The target is a peptidylprolyl isomerase from Myxococcota, of which the chain shown may be a single domain.

Target sequence: MGAKHLLVMYAGSRRAPPHVTRSRDEARALAEQALKRAQQGARFEDLVAQYSDEPGAAGRGGDLGRFPKGAMVREFEQALENVAVGALSGVVETPFGFHVIVRTH

Starting nanobody (VHH) sequence: EVQLVESGGGLVQPGGSLRLSCAASGFTVEFYYMSWVRQAPGKGLEWVSYILNEGGLANYADSVKGRFTISRDNSKNTLYLQMNSLRAEDTASYYCARFYPLSDKFSVWGQGTLVTVSS

Structure prediction before any mutation:
Amino acid sequence: MGAKHLLVMYAGSRRAPPHVTRSRDEARALAEQALKRAQQGARFEDLVAQYSDEPGAAGRGGDLGRFPKGAMVREFEQALENVAVGALSGVVETPFGFHVIVRTH
Amino acid sequence: EVQLVESGGGLVQPGGSLRLSCAASGFTVEFYYMSWVRQAPGKGLEWVSYILNEGGLANYADSVKGRFTISRDNSKNTLYLQMNSLRAEDTASYYCARFYPLSDKFSVWGQGTLVTVSS
Repeated sequence: MGAKHLLVMYAGSRRAPPHVTRSRDEARALAEQALKRAQQGARFEDLVAQYSDEPGAAGRGGDLGRFPKGAMVREFEQALENVAVGALSGVVETPFGFHVIVRTH
Repeated sequence: EVQLVESGGGLVQPGGSLRLSCAASGFTVEFYYMSWVRQAPGKGLEWVSYILNEGGLANYADSVKGRFTISRDNSKNTLYLQMNSLRAEDTASYYCARFYPLSDKFSVWGQGTLVTVSS
């Protein structure tokens, strides 16, 4: 499997840094906003730089590379299985927060 | 090819200090969560510390807080673990590892470096 993504974290989500103080509902709302902008043609890498709380994401353009099944958390991989290569997911929740995903492989 | 190579282990007396190094090649450490993990003889793996790229957010296992410091030199693509006030219970093989971004699993491991704390 292979993907790019952006991740909107919330206070208390897994690995969230201390400066992330938004609520879970606020995080979902931001991810929904990012999704709409992606659907309207915004460059995904620009959305990663603007929305993603994942450390280092901007330097990778949100790229996760290719990974074997079982490498990522179950919720992420299950959502990715339902996304065609080259296609955009809906908003996906994992223990890390809310994702917008582009399947690359 | 992605590789991690640890060095700096050895024999040290209780109360002593060591600095471990982890040289990375084939990827940029700055963009990943990196970790030190240890395995005491006959025991399972124990997470020790991790560091994020840009903020230097570091987290430590309770057993090492205040004694160990994780750090990174991005210009050398190298991760460090400064170990102070060493105790016999710190005796272990120490591994440098890279996380998968969305997982508690590690995608790359080093070969390990042995630290023995003994009088």

The site on the target combines nonpolar residues, including Leu7, Met9, Leu64, Phe67, Met72, Phe76 and Phe96, with His5 and His99, the basic pair Arg14 and Arg15, and a stretch from Glu54 to Arg60. Numbering is sequential along each chain and follows no antibody scheme.

All structures and outcomes here are computed predictions, and real binding may differ. Each mutant is compared with its parent, the best design up to that point. The first parent is the starting nanobody, which has no reliable placement on the target.

## Mutant 1

S103Y, in the binder's CDR3, is disfavored by the calculation. A small polar side chain becomes a large aromatic one, but neither version docks convincingly, so contacts cannot explain the difference.

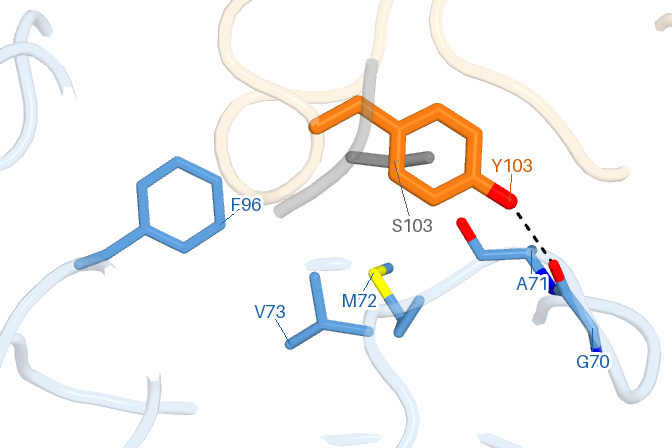
S103Y beside target Ala71, Met72, Val73 and Phe96, with the old side chain gray, the new one orange and target residues blue. These views use one predicted model apiece and draw its polar contacts as dashes; the discussion ignores those that don't recur across predictions.

## Mutant 2

Y33R in CDR1, with Y100R and P101L in CDR3, gives a predicted loss. Two aromatic rings become positive charges and a proline's backbone constraint is removed, while the binder's position remains uncertain.

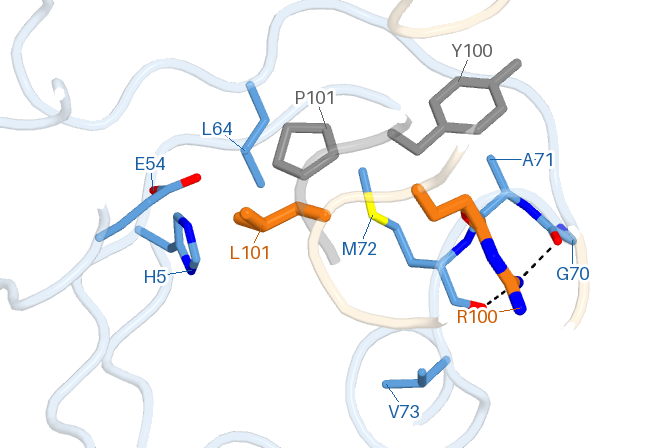
Y100R and P101L near target His5, Glu54, Leu64 and Met72.

## Mutant 3

The CDR2 swap L57T, joined by Y100F and P101D, is disfavored. The set shortens a nonpolar side chain, removes a ring hydroxyl and adds a negative charge, with no dependable complex emerging to interpret.

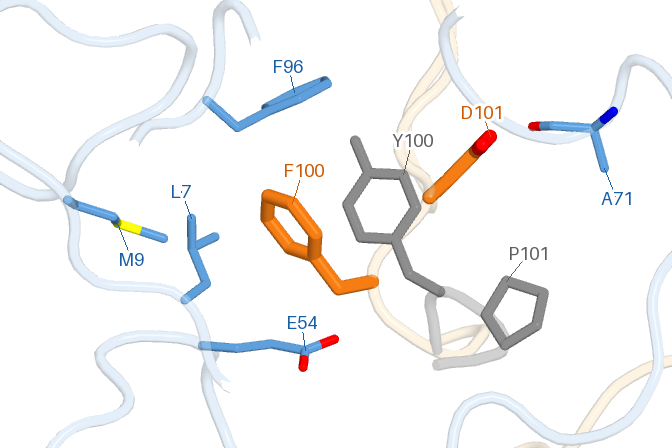
Y100F and P101D near target Leu7, Met9, Glu54 and Phe96, with the parent superimposed on the mutant's pose.

## Mutant 4

Combining L57F, P101L and S103K brings a predicted loss. Extra nonpolar bulk and a lysine in CDR3 leave the placement unresolved, and the starting nanobody remains the parent.

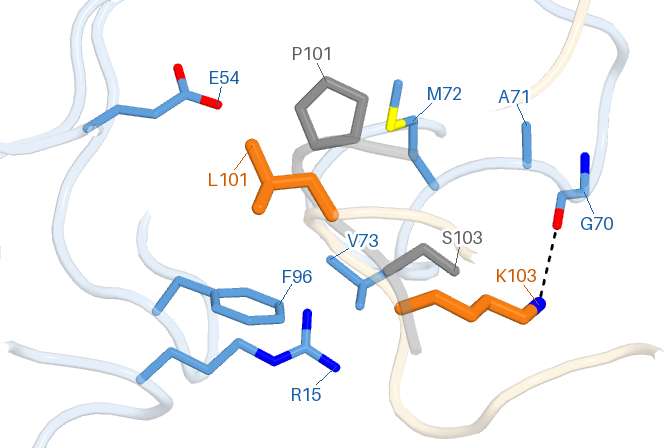
S103K and P101L beside target Arg15, Glu54, Met72 and Phe96.

## Mutant 5

With Y32W in CDR1 and F99K and S103G in CDR3, the modelled interface improves, and all three swaps are carried forward. The binder now adopts a defined pose. Its Trp32 lies against target Arg60, a pairing suited to the broad indole ring, and the backbone of its Gly103 hydrogen-bonds to target Arg15. Glycine may give the loop the room or flexibility to settle there. Binder Lys99, however, puts a positive charge near that same Arg15, so the three swaps need not all be helpful.

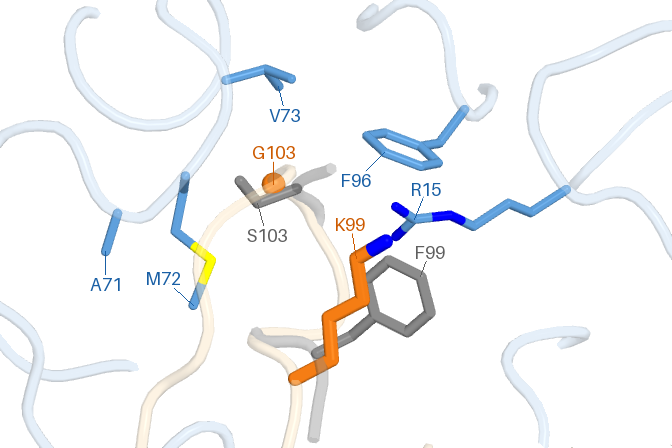
S103G and F99K with target Arg15, Met72, Val73 and Phe96.

## Mutant 6

The CDR3 pair Y100V and D104E is disfavored by the calculation. In the parent, Tyr100 rests against target Phe67, Ala71 and Met72, while Asp104 forms salt bridges with target Arg14 and Arg15. The mutant has no clear placement. Valine probably covers less of the nonpolar patch, and glutamate keeps the charge but may carry it too far out; either could be responsible.

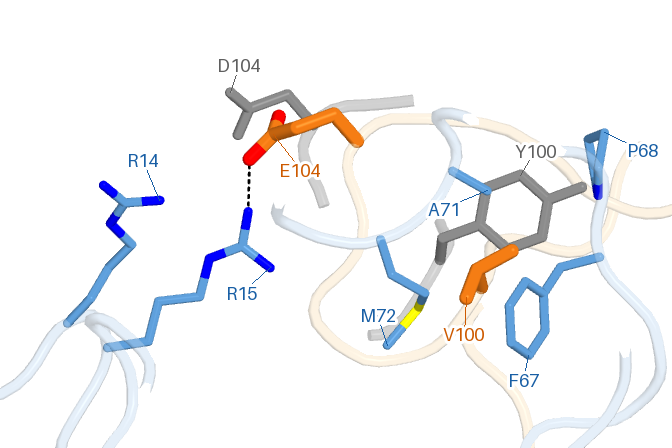
Y100V and D104E among target Arg14, Arg15, Phe67, Ala71 and Met72.

## Mutant 7

L102F alone produces a predicted loss. The parent's Leu102, in CDR3, nests among target His5, Met72, Phe76, Phe96 and His99, and makes a main-chain hydrogen bond with target Val73. With phenylalanine the pose becomes uncertain. Since both residues are hydrophobic, the pocket appears to select for size and shape.

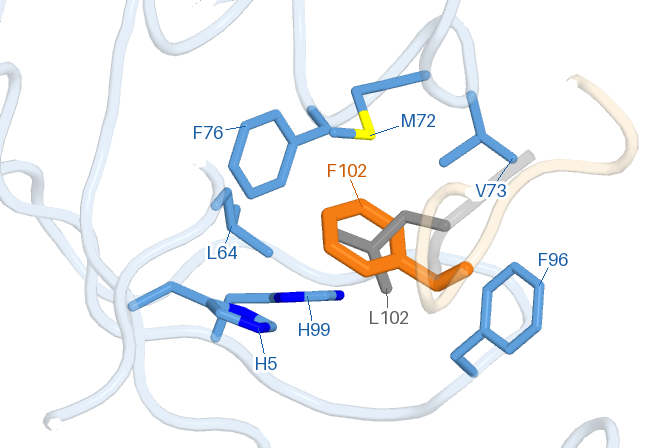
L102F surrounded by target His5, Met72, Val73, Phe76, Phe96 and His99.

## Mutant 8

When F31I in CDR1 accompanies G103R, the modelled interface deteriorates sharply. The parent's Phe31 lies on target Gly59 and Arg60, with a backbone hydrogen bond to the latter, whereas the mutant cannot be placed reliably. Isoleucine lacks the flat ring, and arginine adds bulk and positive charge where binder Gly103 meets target Arg15. Both are plausible costs.

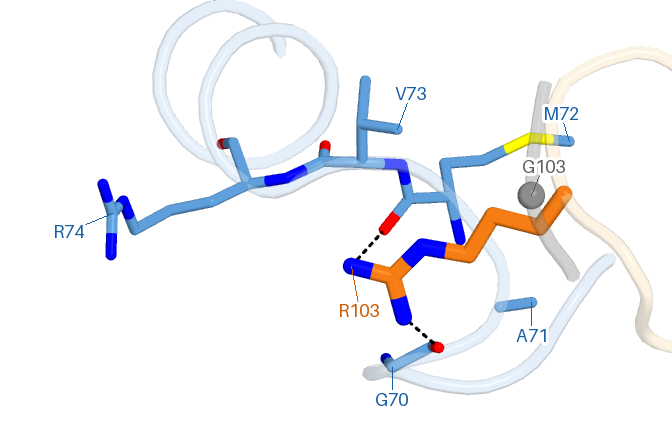
G103R alongside target Gly70, Ala71, Met72, Val73 and Arg74.

## Mutant 9

N53S in CDR2, together with Y100G, is strongly disfavored. Binder Asn53 touches target Pro55 and hydrogen-bonds to its backbone in the parent, but no settled arrangement survives the swaps. Stripping the binder's Tyr100 ring from its nonpolar patch is a likely cause, although the shorter serine may contribute.

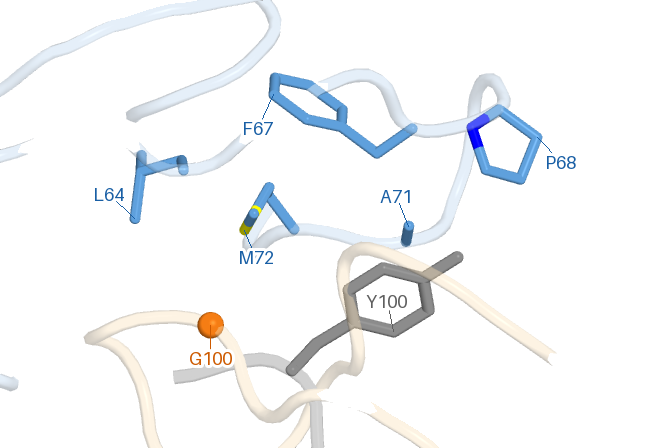
Y100G facing target Leu64, Phe67, Pro68, Ala71 and Met72.

## Mutant 10

Y33F, N53L and L102W, one in each CDR, give a large predicted loss. The parent's Tyr33 and Asn53 both contact target Pro55, and leucine cannot supply asparagine's side-chain hydrogen bond. The mutant's pose is undefined. Tryptophan may overfill the pocket occupied by binder Leu102, in keeping with L102F, but its effect is not isolated.

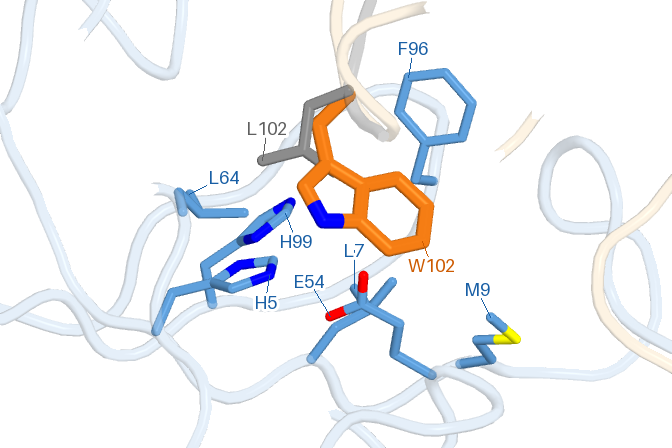
L102W near target His5, Leu7, Leu64, Phe96 and His99.

## Mutant 11

Y33W plus P101I is heavily disfavored by the calculation. In the parent, Pro101 sits against target Glu54 and Leu64, and its backbone hydrogen-bonds to target Arg15. The mutant no longer docks with confidence. A beta-branched isoleucine may distort CDR3, or the larger ring at binder position 33 may crowd target Pro55.

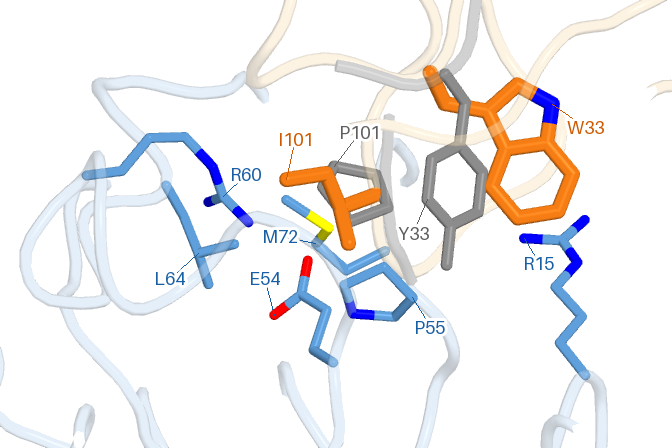
P101I and Y33W beside target Arg15, Glu54, Pro55 and Leu64.

## Mutant 12

P101F yields a predicted gain and is carried forward. Binder Phe101 keeps the backbone hydrogen bond to target Arg15 and the contact with target Glu54. It gives up target Leu64 but now lies against target Met9, Arg15 and Pro55, suggesting that the ring fills space proline cannot reach. Nearby, binder Tyr33 shifts its contact from target Pro55 to Arg15, and binder Leu52 takes up contact with that proline.

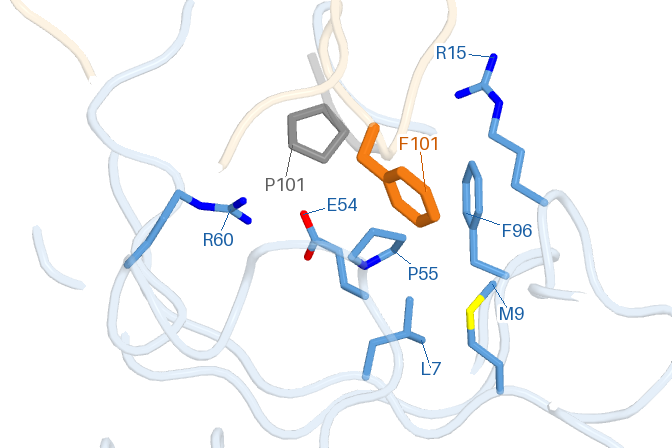
P101F among target Leu7, Met9, Arg15, Glu54 and Pro55.

## Mutant 13

With F31E, the CDR2 swap E54S and F101D, the modelled interface deteriorates severely, and no trustworthy pose remains. The binder's own Glu54 has no persistent target contact in the parent, so replacing two engaged rings with carboxylates is the likelier cause. Binder Asp101 would also bring a negative charge close to the target's Glu54.

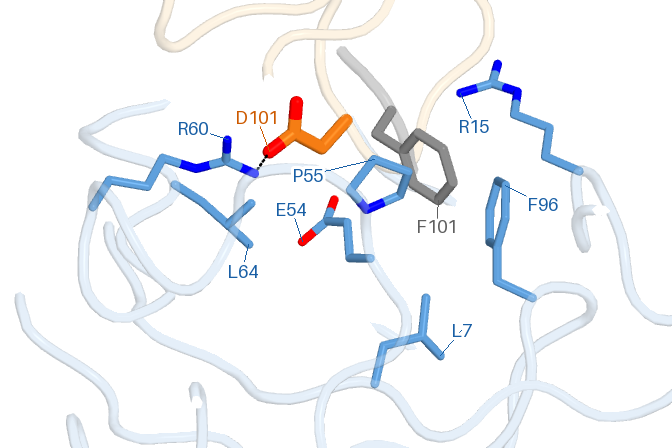
F101D near target Leu7, Arg15, Glu54, Pro55 and Arg60.

## Mutant 14

Y33F and the CDR3 swap F106Y are favored by the calculation, and both enter the parent. One removes a ring hydroxyl and the other adds one. Binder residue 33 leans on target Arg15 before and after, and binder residue 106 makes no lasting target contact in either form, so the contacts leave this gain unexplained.

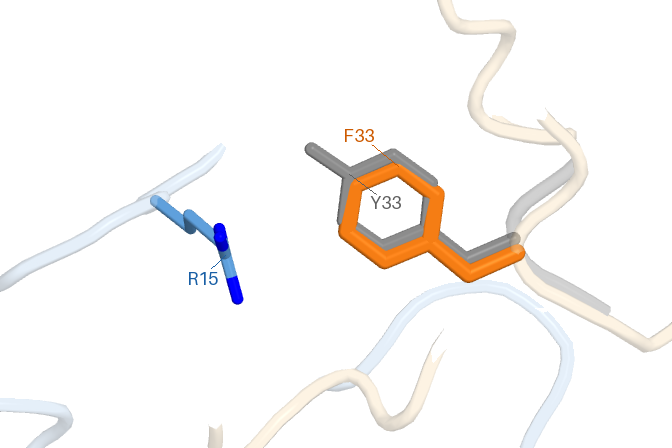
Y33F next to target Arg15.

## Mutant 15

F31Y with N53G brings a large predicted gain, making this mutant the parent. Like the phenylalanine it replaces, binder Tyr31 covers target Gly56, Gly59 and Arg60 and hydrogen-bonds to the arginine through its backbone. Binder Asn53 by now only grazes target Pro55, and Gly53 has similarly light contact with target Pro55 and Gly56.

The notable addition is next door, where binder Glu54 gains a main-chain hydrogen bond with target Gly56. Glycine may let CDR2 bend or approach enough to form it, though a contribution from Tyr31 cannot be excluded.

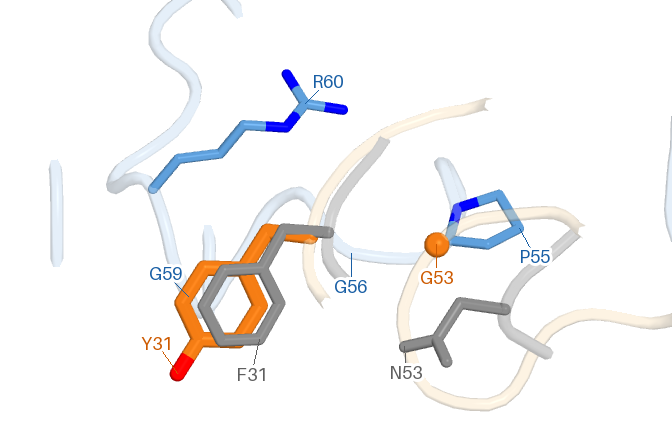
F31Y and N53G along target Pro55, Gly56, Gly59 and Arg60.

## Mutant 16

G103A is strongly disfavored, although it adds only a methyl group. The backbone hydrogen bond to target Arg15 persists, while binder Lys105 loses its contact with target Gly70. That modest change hardly accounts for so large an effect. The loop may need the close fit or backbone angles that glycine allows, consistent with the other residues tried here.

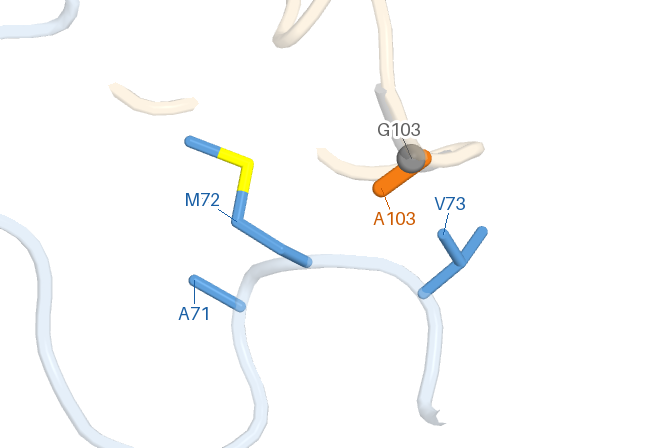
G103A beside target Ala71, Met72 and Val73.

## Mutant 17

After G53Q and F101Y, the modelled interface deteriorates greatly. Both new side chains make hydrogen bonds to the target backbone, Gln53 at Pro55, which it also rests on, and Tyr101 at Arg15. Yet binder residue 101 no longer touches target Leu7, binder Glu54 loses its main-chain bond with target Gly56, and binder Leu57 parts from target Pro18. The added bonds seem to come at the expense of how the loops sit, and either swap could be at fault.

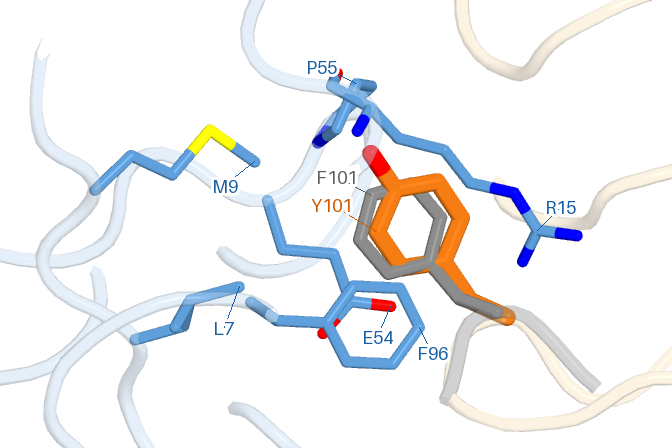
F101Y among target Leu7, Met9, Arg15, Glu54 and Pro55.

## Mutant 18

Y31N and E54D together give a predicted loss. Binder Asn31 retains the contacts with target Gly59 and Arg60 and adds a hydrogen bond to the Gly59 backbone, but no longer reaches target Gly56. Binder Asp54 touches target Pro55 and bonds to the target's Gly56 backbone through its side chain, replacing the main-chain pairing. These polar contacts may be worth less than the ring and backbone bond they displace.

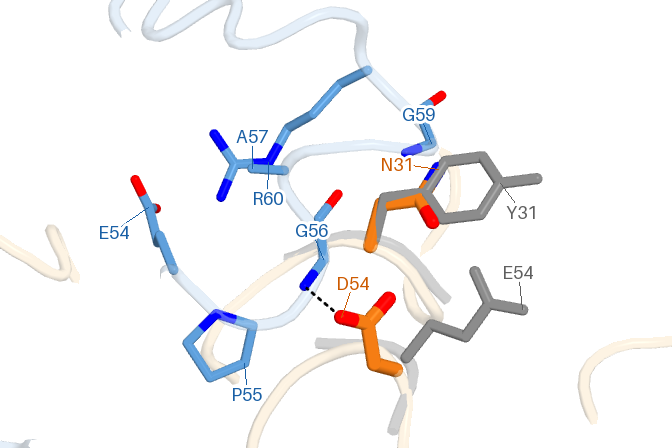
Y31N and E54D near target Pro55, Gly56, Gly59 and Arg60.

## The resulting design

Mutant 15 is the best overall. It carries F31Y, Y32W, Y33F, N53G, F99K, P101F, S103G and F106Y, has a confidently modelled interface, and represents a large predicted gain over the start.

Final sequence: EVQLVESGGGLVQPGGSLRLSCAASGFTVEYWFMSWVRQAPGKGLEWVSYILGEGGLANYADSVKGRFTISRDNSKNTLYLQMNSLRAEDTASYYCARKYFLGDKYSVWGQGTLVTVSS

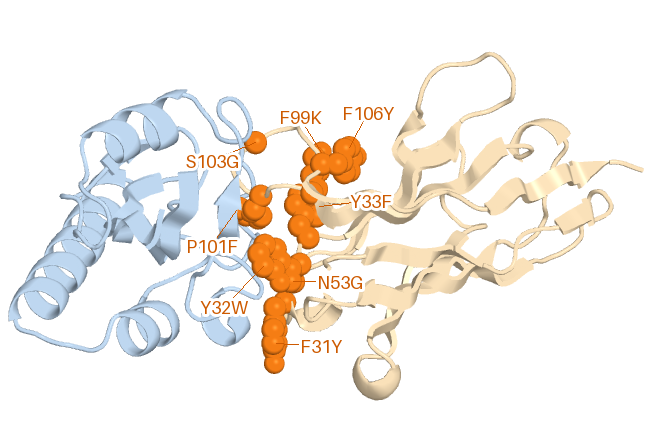
The whole final complex, with the target pale blue, the binder pale orange and side chains that differ from the start as orange spheres.

The predictions favor an interface centered on CDR3. The clearest evidence, from single swaps, supports phenylalanine at binder position 101 against target Leu7, Met9, Arg15, Glu54 and Pro55; leucine at 102 in the pocket lined by target His5, Met72, Phe76, Phe96 and His99; and glycine at 103 beside target Arg15. Flanking these, binder Tyr100 covers target Phe67, Ala71 and Met72, and binder Asp104 pairs with target Arg14 and Arg15. Both appear worth keeping, though they are changed only in combinations.

On similarly combined evidence, the calculation prefers aromatic rings in CDR1, with Tyr31 and Trp32 on target Arg60 and Phe33 on target Arg15. In CDR2 it prefers glycine at 53, next to a main-chain bond with target Gly56.

The swaps to avoid are those that put a side chain at binder position 103 or an aromatic ring at 102, and probably those that exchange the rings at 31, 100 or 101 for small or charged residues. Extra hydrogen bonds offer no assurance of a predicted gain when existing packing and backbone pairing are lost along the way.